A tryptophan, set on a helix among tyrosine, histidine and phenylalanine side chains, marked the site studied on a DUF4272 domain-containing protein from Pseudomonadota. The binder was a nanobody (VHH). All structures and binding effects described here were predicted by computation, and none was measured in a laboratory.

Target sequence: MEEIEEDIKIRTSKEVAERVLGLIASVGKVHFPEENIKWIKNNNIEQYLSTLESEFINTPRPDHQDLVNFSWRVEALVSLLWCLKGLDEMPAFDEQFDIWENELVIKAVSNTNEFLNCAELRDSEAIDNMESFLYHQHWRVRDRDLGFNNDRPGEDDPDINELDSGIVYERRYGMSWVSGFGESWDDVPTDT

Starting nanobody: QVQLVESGGGLVQAGGSLRLSCAASGATFSLKVMTWFRQAPGKEREFVAAVTRNGLYTTYLPSVKGRFTISRDNAKNTVYLQMSSLKPEDTAVYYCGGARGRPGRLPEDYDYWGQGTQVTVSS

The two are predicted to dock like this:
């Protein structure tokens, strides 16, 4: 019996939809803590939280660094929304995206069970290509930040001066998780 | 664990060509990028080329661009460095490397290394 080498497997549409709920909960605590608590309880969202998200959600007065870190997770959420066809295109990398007007986010909050039941991923090749694209943009911003801004941009590369390091990092974090990297949401190998 | 084994080095005259291979084994599904670095005696390891997991993006040291081509064959878990128009300055031990997460061209960006293969370019 021959051993079969396993490849990284893309997350399922259900896994991605559940992860979106966890991210909405943790980002929502930063911006709408009172409304967020009610939504979490009414829809049993706690079951979808990562370990770190659960700790954050259950801390009455989170420290400043946690508030900053979880506020940035909105950009990882953008990648998951793109994967679920909640965005036609990956948004620009020069400003944080406002998710609260997004129709898929509104559906997730207002009709949570329907959102979970109807979630559908983009084609796996599109997700794999976007993950590679974001990895490449992460390389580009890291080169810039370390003083190696000598590479000529490729045909599809955004202007290097319009790439925010935090946005690129978080968009890649979310996309890498959807592509199957990391044992859990809290352990995506983006910066190690 | 990931293990990387280089091969294909040797002695070649200036202007010649060599093809280096790096066979990867173990938990290779976790590698986001594979790279070639080189190290000449008394010098630091120098980035040469990198290719992403699905082959869509490559990056090269400027002095080798147009002469060297990195590629990968995921069915064989092997990355290649096709070197042409070789110069005495290309003489070095060539190392294959792999990274699970952090992108970049610094040696500390890479989690796994092979033992190296010697390339010697004579005039």
């Amino acid at each position: 019996m021959e051993e079969i080498e396993e490849d990284i497997k893309i997350r399922t549409s259900k896994e991605v939809a559940e992860r979106v709920l966890g991210l909405i909960a943790s980002v929502g605590k930063v911006h709408f803590p009172e409304e967020n608590i009610k939504w979490i309880k009414n829809n049993n969202i706690e079951q979808y939280l990562s370990t770190l998200e659960s700790e954050f959600i259950n801390t009455p007065r989170p420290d400043h660094q946690d508030l900053v870190n979880f506020s940035w997770r909105v950009e990882a959420l953008v990648s998951l929304l793109w994967c679920l066809k909640g965005l036609d295109e990956m948004p620009a990398f020069d400003e944080q995206f406002d998710i609260w007007e997004n129709e898929l986010v509104i559906k997730a909050v207002s009709n949570t069970n329907e959102f979970l039941n109807c979630a559908e991923l983009r084609d796996s090749e599109a997700i794999d290509n976007m993950e590679s694209f974001l990895y490449h943009q992460h390389w580009r911003v890291r080169d810039r930040d370390l003083g190696f801004n000598n590479d000529r941009p490729g045909e599809d590369d955004p202007d290097i001066n319009e790439l925010d390091s935090g946005i690129v990092y978080e968009r890649r974090y979310g996309m890498s998780w959807v592509s199957g990297f990391g044992e859990s949401w809290d352990d995506v190998p983006t910066d190690t | 664990q990931v293990q990387l084994v280089e091969s294909g080095g040797g002695l070649v005259q200036a202007g010649g060509s060599l093809r280096l291979s790096c066979a990867a084994s173990g938990a290779t599904f976790s590698l986001k990028v594979m790279t070639w670095f080189r190290q000449a005696p008394g010098k630091e390891r120098e980035f040469v080329a990198a290719v992403t997991r699905n082959g869509l993006y490559t990056t090269y040291l400027p002095s080798v661009k147009g002469r060297f081509t990195i590629s990968r064959d995921n069915a064989k878990n092997t990355v290649y460095l096709q070197m042409s128009s070789l110069k005495p300055e290309d003489t070095a031990v060539y190392y294959c490397g792999g990274a699970r997460g952090r992108p970049g061209r610094l040696p500390e960006d890479y989690d796994y290394w092979g033992q190296g293969t010697q390339v010697t370019v004579s005039s």

Residues are numbered sequentially along each chain, not by an antibody scheme, so every number from 128 upward belongs to the target. At the start, the nanobody's CDR2 lay along the helix from Asp128 to Trp139, CDR1 reached toward the target's N-terminus, and CDR3 met Arg142 and the nearby loops. Each round altered the best design so far, called the template, and only a variant predicted to bind more tightly replaced it.

The first round made Arg100→Val in CDR3, and predicted binding was essentially unchanged. The arginine had only grazed the target's Pro189, and the valine made similarly faint contact with Pro189 and Thr192. Neither the charge nor the length of this side chain seemed to matter much, and the starting design remained the template.

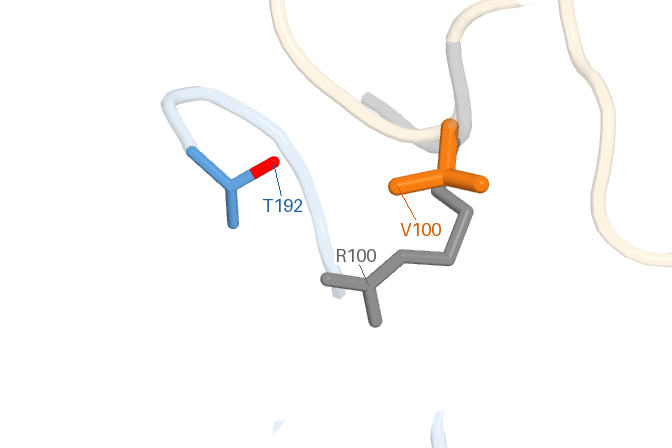
Arg100→Val beside the target's Thr192, with the old side chain in gray, the new one in orange and target residues in blue. Dashes in these pictures mark polar contacts in a single prediction; the text counts only contacts that most of the models share.

With Tyr110→Asn, also in CDR3, the nanobody was predicted to bind more weakly. The tyrosine had brushed Trp139, whereas the asparagine made no lasting contact. Packing around Trp139 also shifted, with the nanobody's Phe47 losing contact and its Val33 and Thr52 gaining it. The aromatic ring may have mattered more for organizing the binding surface than for touching the target.

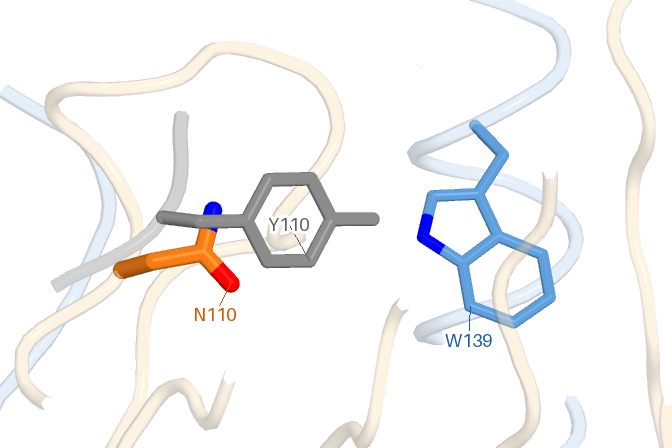
Tyr110→Asn with the target's Trp139.

Round three combined Val33→Glu in CDR1, Thr52→Val in CDR2 and Arg102→Lys in CDR3, and the variant was predicted to bind more tightly. Val33 had simply rested against Tyr135. Glutamate kept that contact and added hydrogen bonds to Tyr135 and Trp139, aromatic residues whose side chains can both donate to a carboxylate. Val52 extended the threonine's packing from Tyr135 to His136. Lys102 lay against Arg142 and Asp191 as the arginine had, while its backbone traded a hydrogen bond with Thr192 for one with Tyr135. The framework's Pro62 and Lys65 also reached the target loop around Arg152. The gain could not be assigned to any one substitution, and all three entered the template.

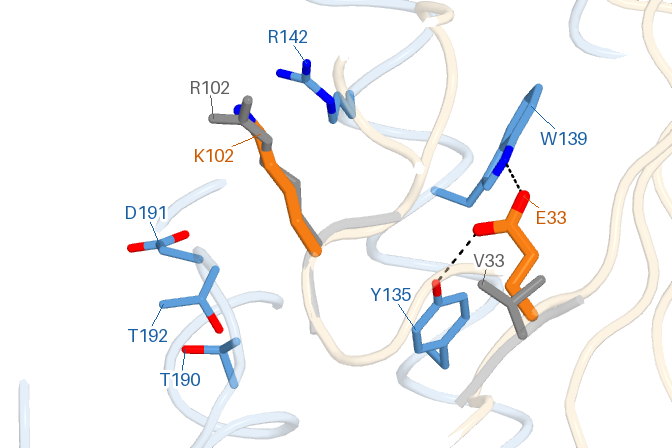
Arg102→Lys and Val33→Glu with the target's Tyr135, Trp139, Arg142 and Thr190 to Thr192.

Lys102→Tyr followed, and the predicted binding was far weaker. The ring packed against His138, Arg142, Thr190 and Asp191 and removed a positive charge from beside Arg142, which might have looked favorable. However, the nanobody's Glu33 lost its hydrogen bond to Trp139, and its Val52 left His136. A flexible, basic side chain probably suited this space near the acidic Asp191 better than a rigid ring did.

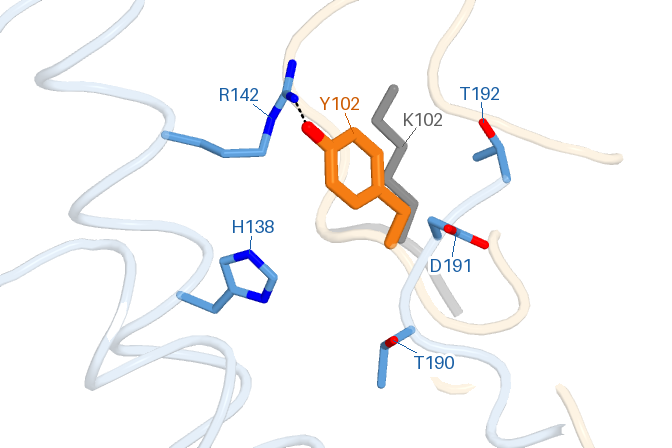
Lys102→Tyr among the target's His138, Arg142 and Thr190 to Thr192.

A variant carrying Val52→Ser in CDR2 with Gly101→Phe and Leu106→Ile in CDR3 was predicted to bind much more weakly. In the template, Val52 had packed against Tyr135 and His136, the Gly101 backbone had hydrogen-bonded to Arg172, and Leu106 had lain against Leu146 and Phe148. The variant could not be placed reliably on the target, so its contacts were unknown. Crowding at the former glycine was one possible cause, but the three effects could not be separated.

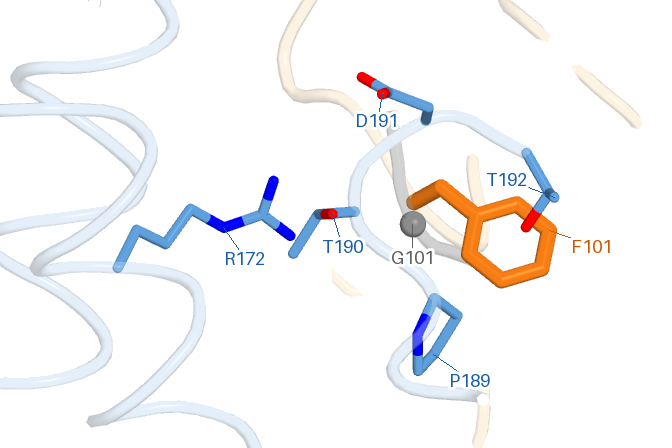
Gly101→Phe, with the variant laid onto the earlier design's pose, near the target's Arg172 and Pro189 to Thr192.

Round six tested Tyr110→Pro and gave far weaker predicted binding. The light contact with Trp139 vanished, along with the hydrogen bonds from the nanobody's Glu33 to Trp139 and from its Lys65 to the Arg152 backbone. Like asparagine, proline lacked the ring that may have supported CDR3, and it also restricted the backbone.

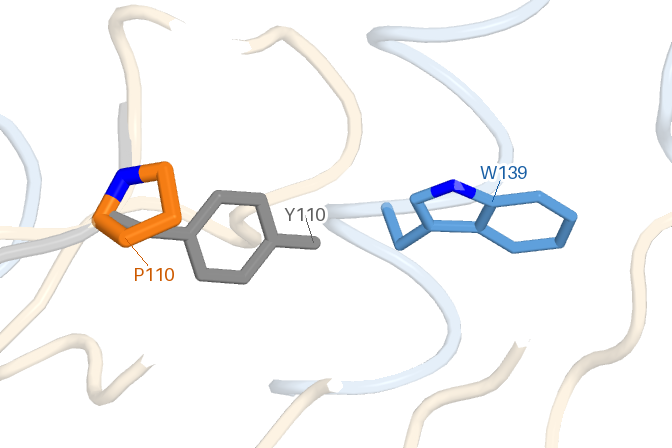
Tyr110→Pro with the target's Trp139.

After Lys32→Leu in CDR1, the nanobody was predicted to bind more tightly. The lysine had formed a salt bridge with Glu131, hydrogen-bonded to Ser176 and packed against Tyr135 and Phe181, but it had also sat close to the positive Arg172. Leucine made no persistent contact of its own. Instead, the neighboring Leu31 settled against the target's Ile8 and Phe181, and Val52 gained contact with Ser132. Relief of charge repulsion and better packing nearby plausibly outweighed the lost polar bonds, and Leu32 joined the template.

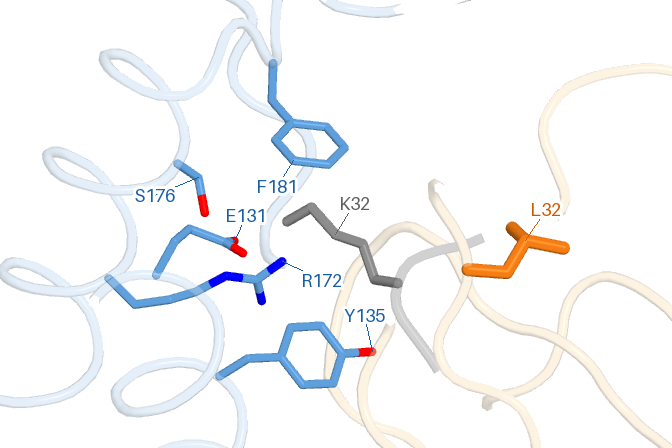
Lys32→Leu with the target's Glu131, Tyr135, Arg172, Ser176 and Phe181.

Leu56→Asn in CDR2 yielded a design predicted to bind more weakly. Leucine had packed against Asn129, whereas asparagine only skimmed Asn129 and Ser132. The nanobody's Val52 also lost contact with Ser132 and His136, and its Arg53 gave up the salt bridge to Asp128 and came near Arg172. Although its partner was polar, the leucine apparently helped seat CDR2 on the helix.

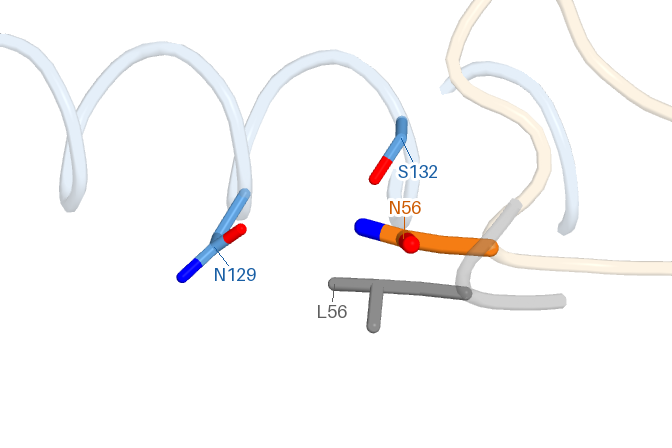
Leu56→Asn beside the target's Asn129 and Ser132.

Round nine introduced Leu31→Tyr in CDR1, Tyr57→Phe in CDR2 and Pro103→Leu in CDR3, with weaker binding predicted. Tyr31 kept the contacts with the target's Ile8 and Phe181 and added a hydrogen bond to the Ser179 backbone. Phe57 covered Ser132, Phe133 and His136 just as tyrosine had. Leu103 retained the proline's packing on Tyr135, His138 and Trp139 and also pressed against Arg142. Yet the nanobody's Glu33 lost its hydrogen bond to Tyr135 and approached the like-charged Glu131, suggesting that the added contacts came at the expense of the overall fit.

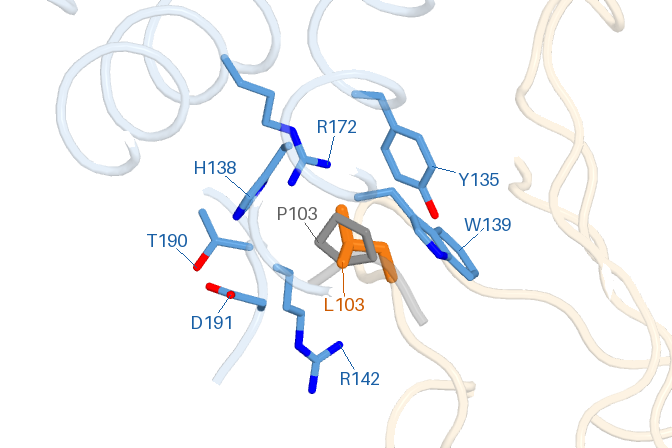
Pro103→Leu with the target's Tyr135, His138, Trp139, Arg142 and Arg172.

The CDR2 substitution Thr58→Pro was predicted to weaken binding. Both residues made only marginal contact with His136, so the direct contacts offered little explanation. Proline may have strained the backbone between the nanobody's Tyr57 and Thr59, both of which packed against the target helix.

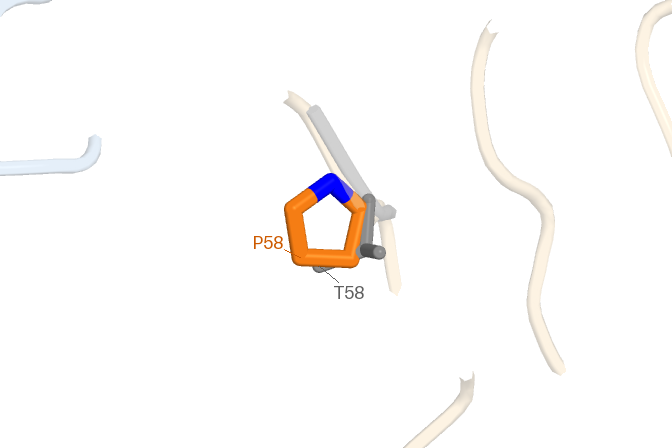
Thr58→Pro, with no target residue close enough to be drawn.

Asp111→Glu in CDR3 left predicted binding about the same. Aspartate had made no regular contact, and the longer glutamate came near the target's like-charged Glu2. This peripheral position tolerated either acid, and the template kept aspartate.

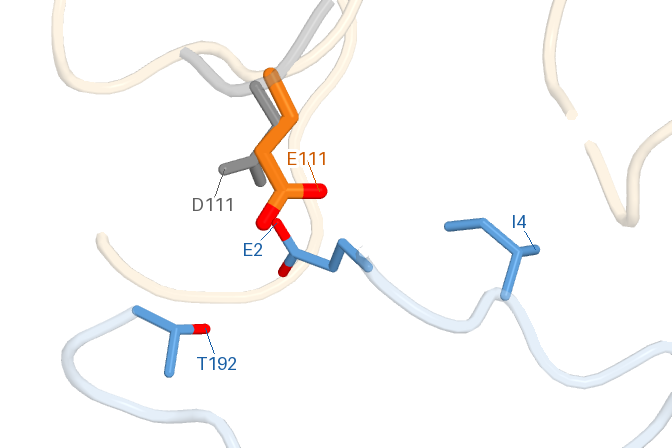
Asp111→Glu near the target's Glu2, Ile4 and Thr192.

Together, Ser30→Phe in CDR1, Leu56→Tyr in CDR2 and Gly101→Asp in CDR3 gave a nanobody predicted to bind far more weakly. Phe30 reached the target's Ile8, which serine had not, and Tyr56 preserved the packing on Asn129. Asp101 lay against Pro189 but lacked the glycine's backbone hydrogen bond to Arg172, and Val52 lost contact with Ser132 and His136. The glycine again came under suspicion, although its replacement had not been tested alone.

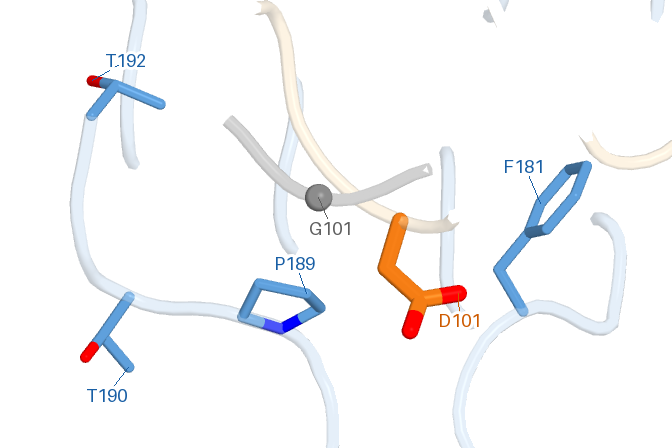
Gly101→Asp with the target's Phe181, Pro189, Thr190 and Thr192.

Round thirteen made Pro103→His, for which much weaker binding was predicted. Histidine still packed against Tyr135, His138 and Trp139, but the proline's backbone hydrogen bond to Arg142 gave way to a bond with the Trp139 backbone. The nanobody's Glu33 also lost its hydrogen bond to Tyr135. Proline's compact ring and constrained backbone probably fitted this aromatic cluster particularly well.

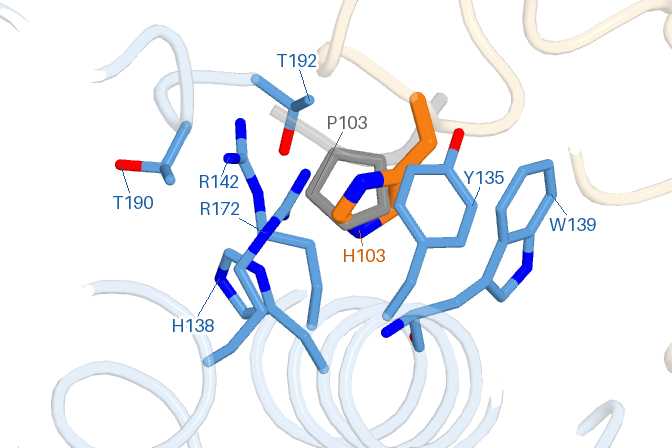
Pro103→His with the target's Tyr135, His138, Trp139, Arg142 and Arg172.

The combination of Leu31→Arg in CDR1 with Arg53→Trp and Tyr57→Phe in CDR2 was also predicted to bind far more weakly. Arg31 still touched the target's Ile8 and Phe181, adding a hydrogen bond to the Ile8 backbone, and Phe57 kept the tyrosine's contacts. Trp53 packed against Asp128 and hydrogen-bonded to Glu131 and Ser132, but could not reproduce the arginine's salt bridges to Asp128 and Glu131. The nanobody's Asn54 lost its bond to Asp128 as well. Leaving these acids without a positive partner was a likely, though unisolated, cause.

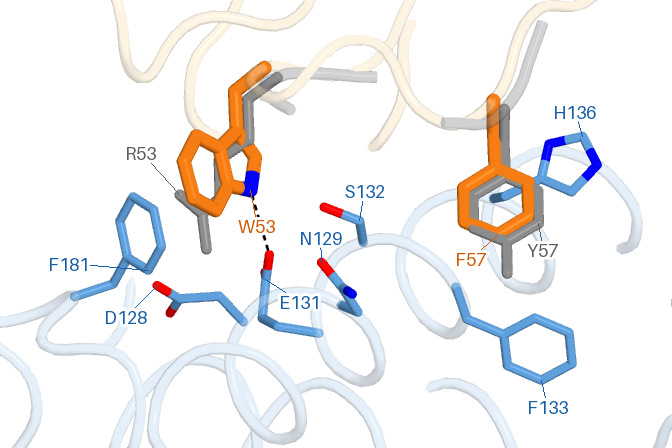
Arg53→Trp and Tyr57→Phe with the target's Asp128, Glu131, Ser132, Phe133 and His136.

When Ser30→Ala in CDR1 accompanied Gly101→Asp and Pro103→Ser in CDR3, predicted binding fell sharply. Neither residue at position 30 engaged the target. Asp101 retained the backbone bond to Arg172 this time, but placed its charge near Asp191. Ser103 gained a hydrogen bond to Arg172 while losing the proline's packing against His138. Either CDR3 substitution could have been responsible, and keeping the Arg172 bond was evidently not enough.

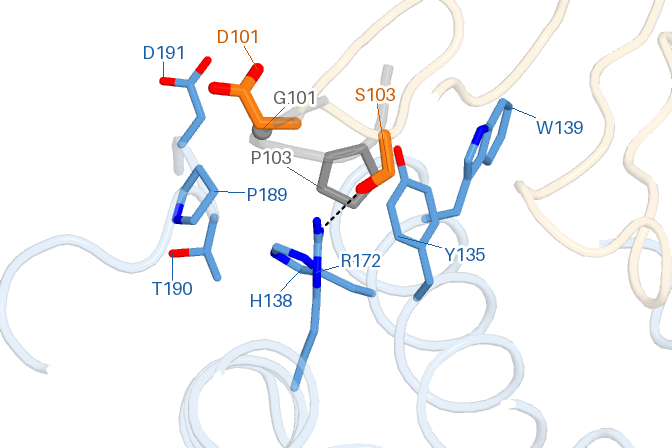
Pro103→Ser and Gly101→Asp with the target's Tyr135, His138, Trp139, Arg172, Pro189 and Asp191.

Round sixteen joined Leu31→Phe in CDR1 to Pro103→Asp and Gly104→Ala in CDR3, and the product was predicted to bind more weakly. Phe31 touched the target's Ile8 but no longer Phe181. Asp103 formed a salt bridge with Arg172 and a hydrogen bond with His138, but it sat near Asp191 and gave up the packing on Tyr135 and Trp139. Ala104 kept the glycine's backbone bond to Trp139 and added another to Tyr135. The new polar bonds apparently failed to repay the lost nonpolar contact.

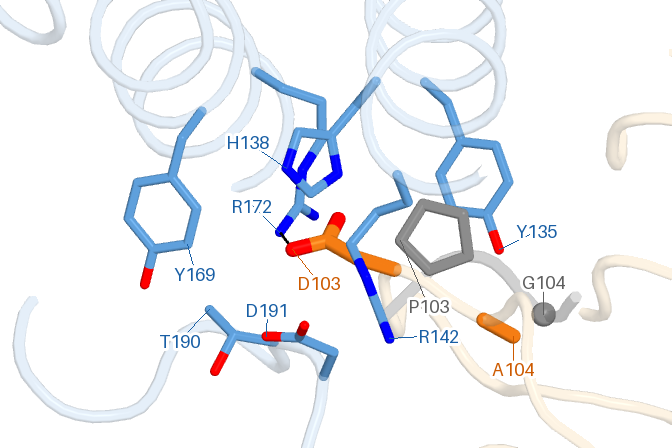
Pro103→Asp and Gly104→Ala with the target's Tyr135, His138, Arg142, Arg172 and Asp191.

Thr28→His in CDR1 made no appreciable difference to predicted binding. Histidine packed against the target's Glu6, which threonine had only grazed, but the neighboring Ala27 lost contact with the target's Glu5. Rearranging this edge of the interface seemed to offer little, and the template was retained.

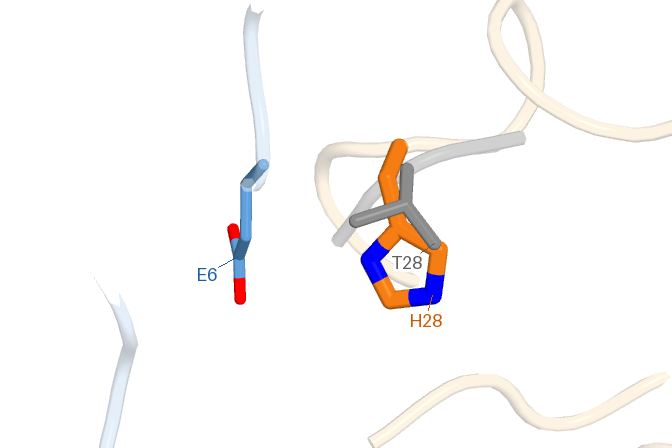
Thr28→His beside the target's Glu6.

The best design was therefore the template from round seven, carrying Lys32→Leu, Val33→Glu, Thr52→Val and Arg102→Lys. It was predicted to bind far more tightly than the starting nanobody, and its interface was modelled with confidence.

Final nanobody: QVQLVESGGGLVQAGGSLRLSCAASGATFSLLEMTWFRQAPGKEREFVAAVVRNGLYTTYLPSVKGRFTISRDNAKNTVYLQMSSLKPEDTAVYYCGGARGKPGRLPEDYDYWGQGTQVTVSS

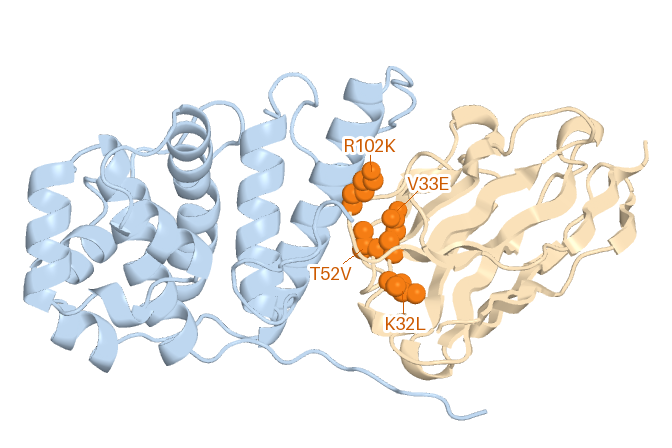
The whole final complex, with the target in pale blue, the nanobody in pale orange and the side chains that differ from the start as orange spheres.

For this target, the predictions favored a binder fitted closely around Tyr135, His138 and Trp139, with a compact proline at binder position 103 and a hydrogen-bonding glutamate at 33. Along the same helix, they favored nonpolar packing from Val52 and Leu56, an aromatic ring at 57, and Arg53 and Asn54 facing the acidic patch at Asp128 and Glu131. In CDR3, the preferred design kept Gly101, a flexible basic residue at 102 and the tyrosine at 110, while its Arg105 and Asp109 paired with the target's Asp143 and Arg142. In CDR1, it placed Leu31 against the target's Ile8 and Phe181, with an uncharged residue at 32. Some of these preferences rested on grouped substitutions or on contacts alone.

The predictions argued against a positive side chain at 32 near the target's Arg172, a tyrosine at 102, a proline at 58, and the replacements tried for Pro103 and Tyr110. Variants that replaced Gly101 also fared poorly, though always alongside other substitutions. Binder positions 28, 100 and 111 tolerated the changes made, and added contacts generally brought no predicted benefit when the fit along the aromatic helix was disturbed.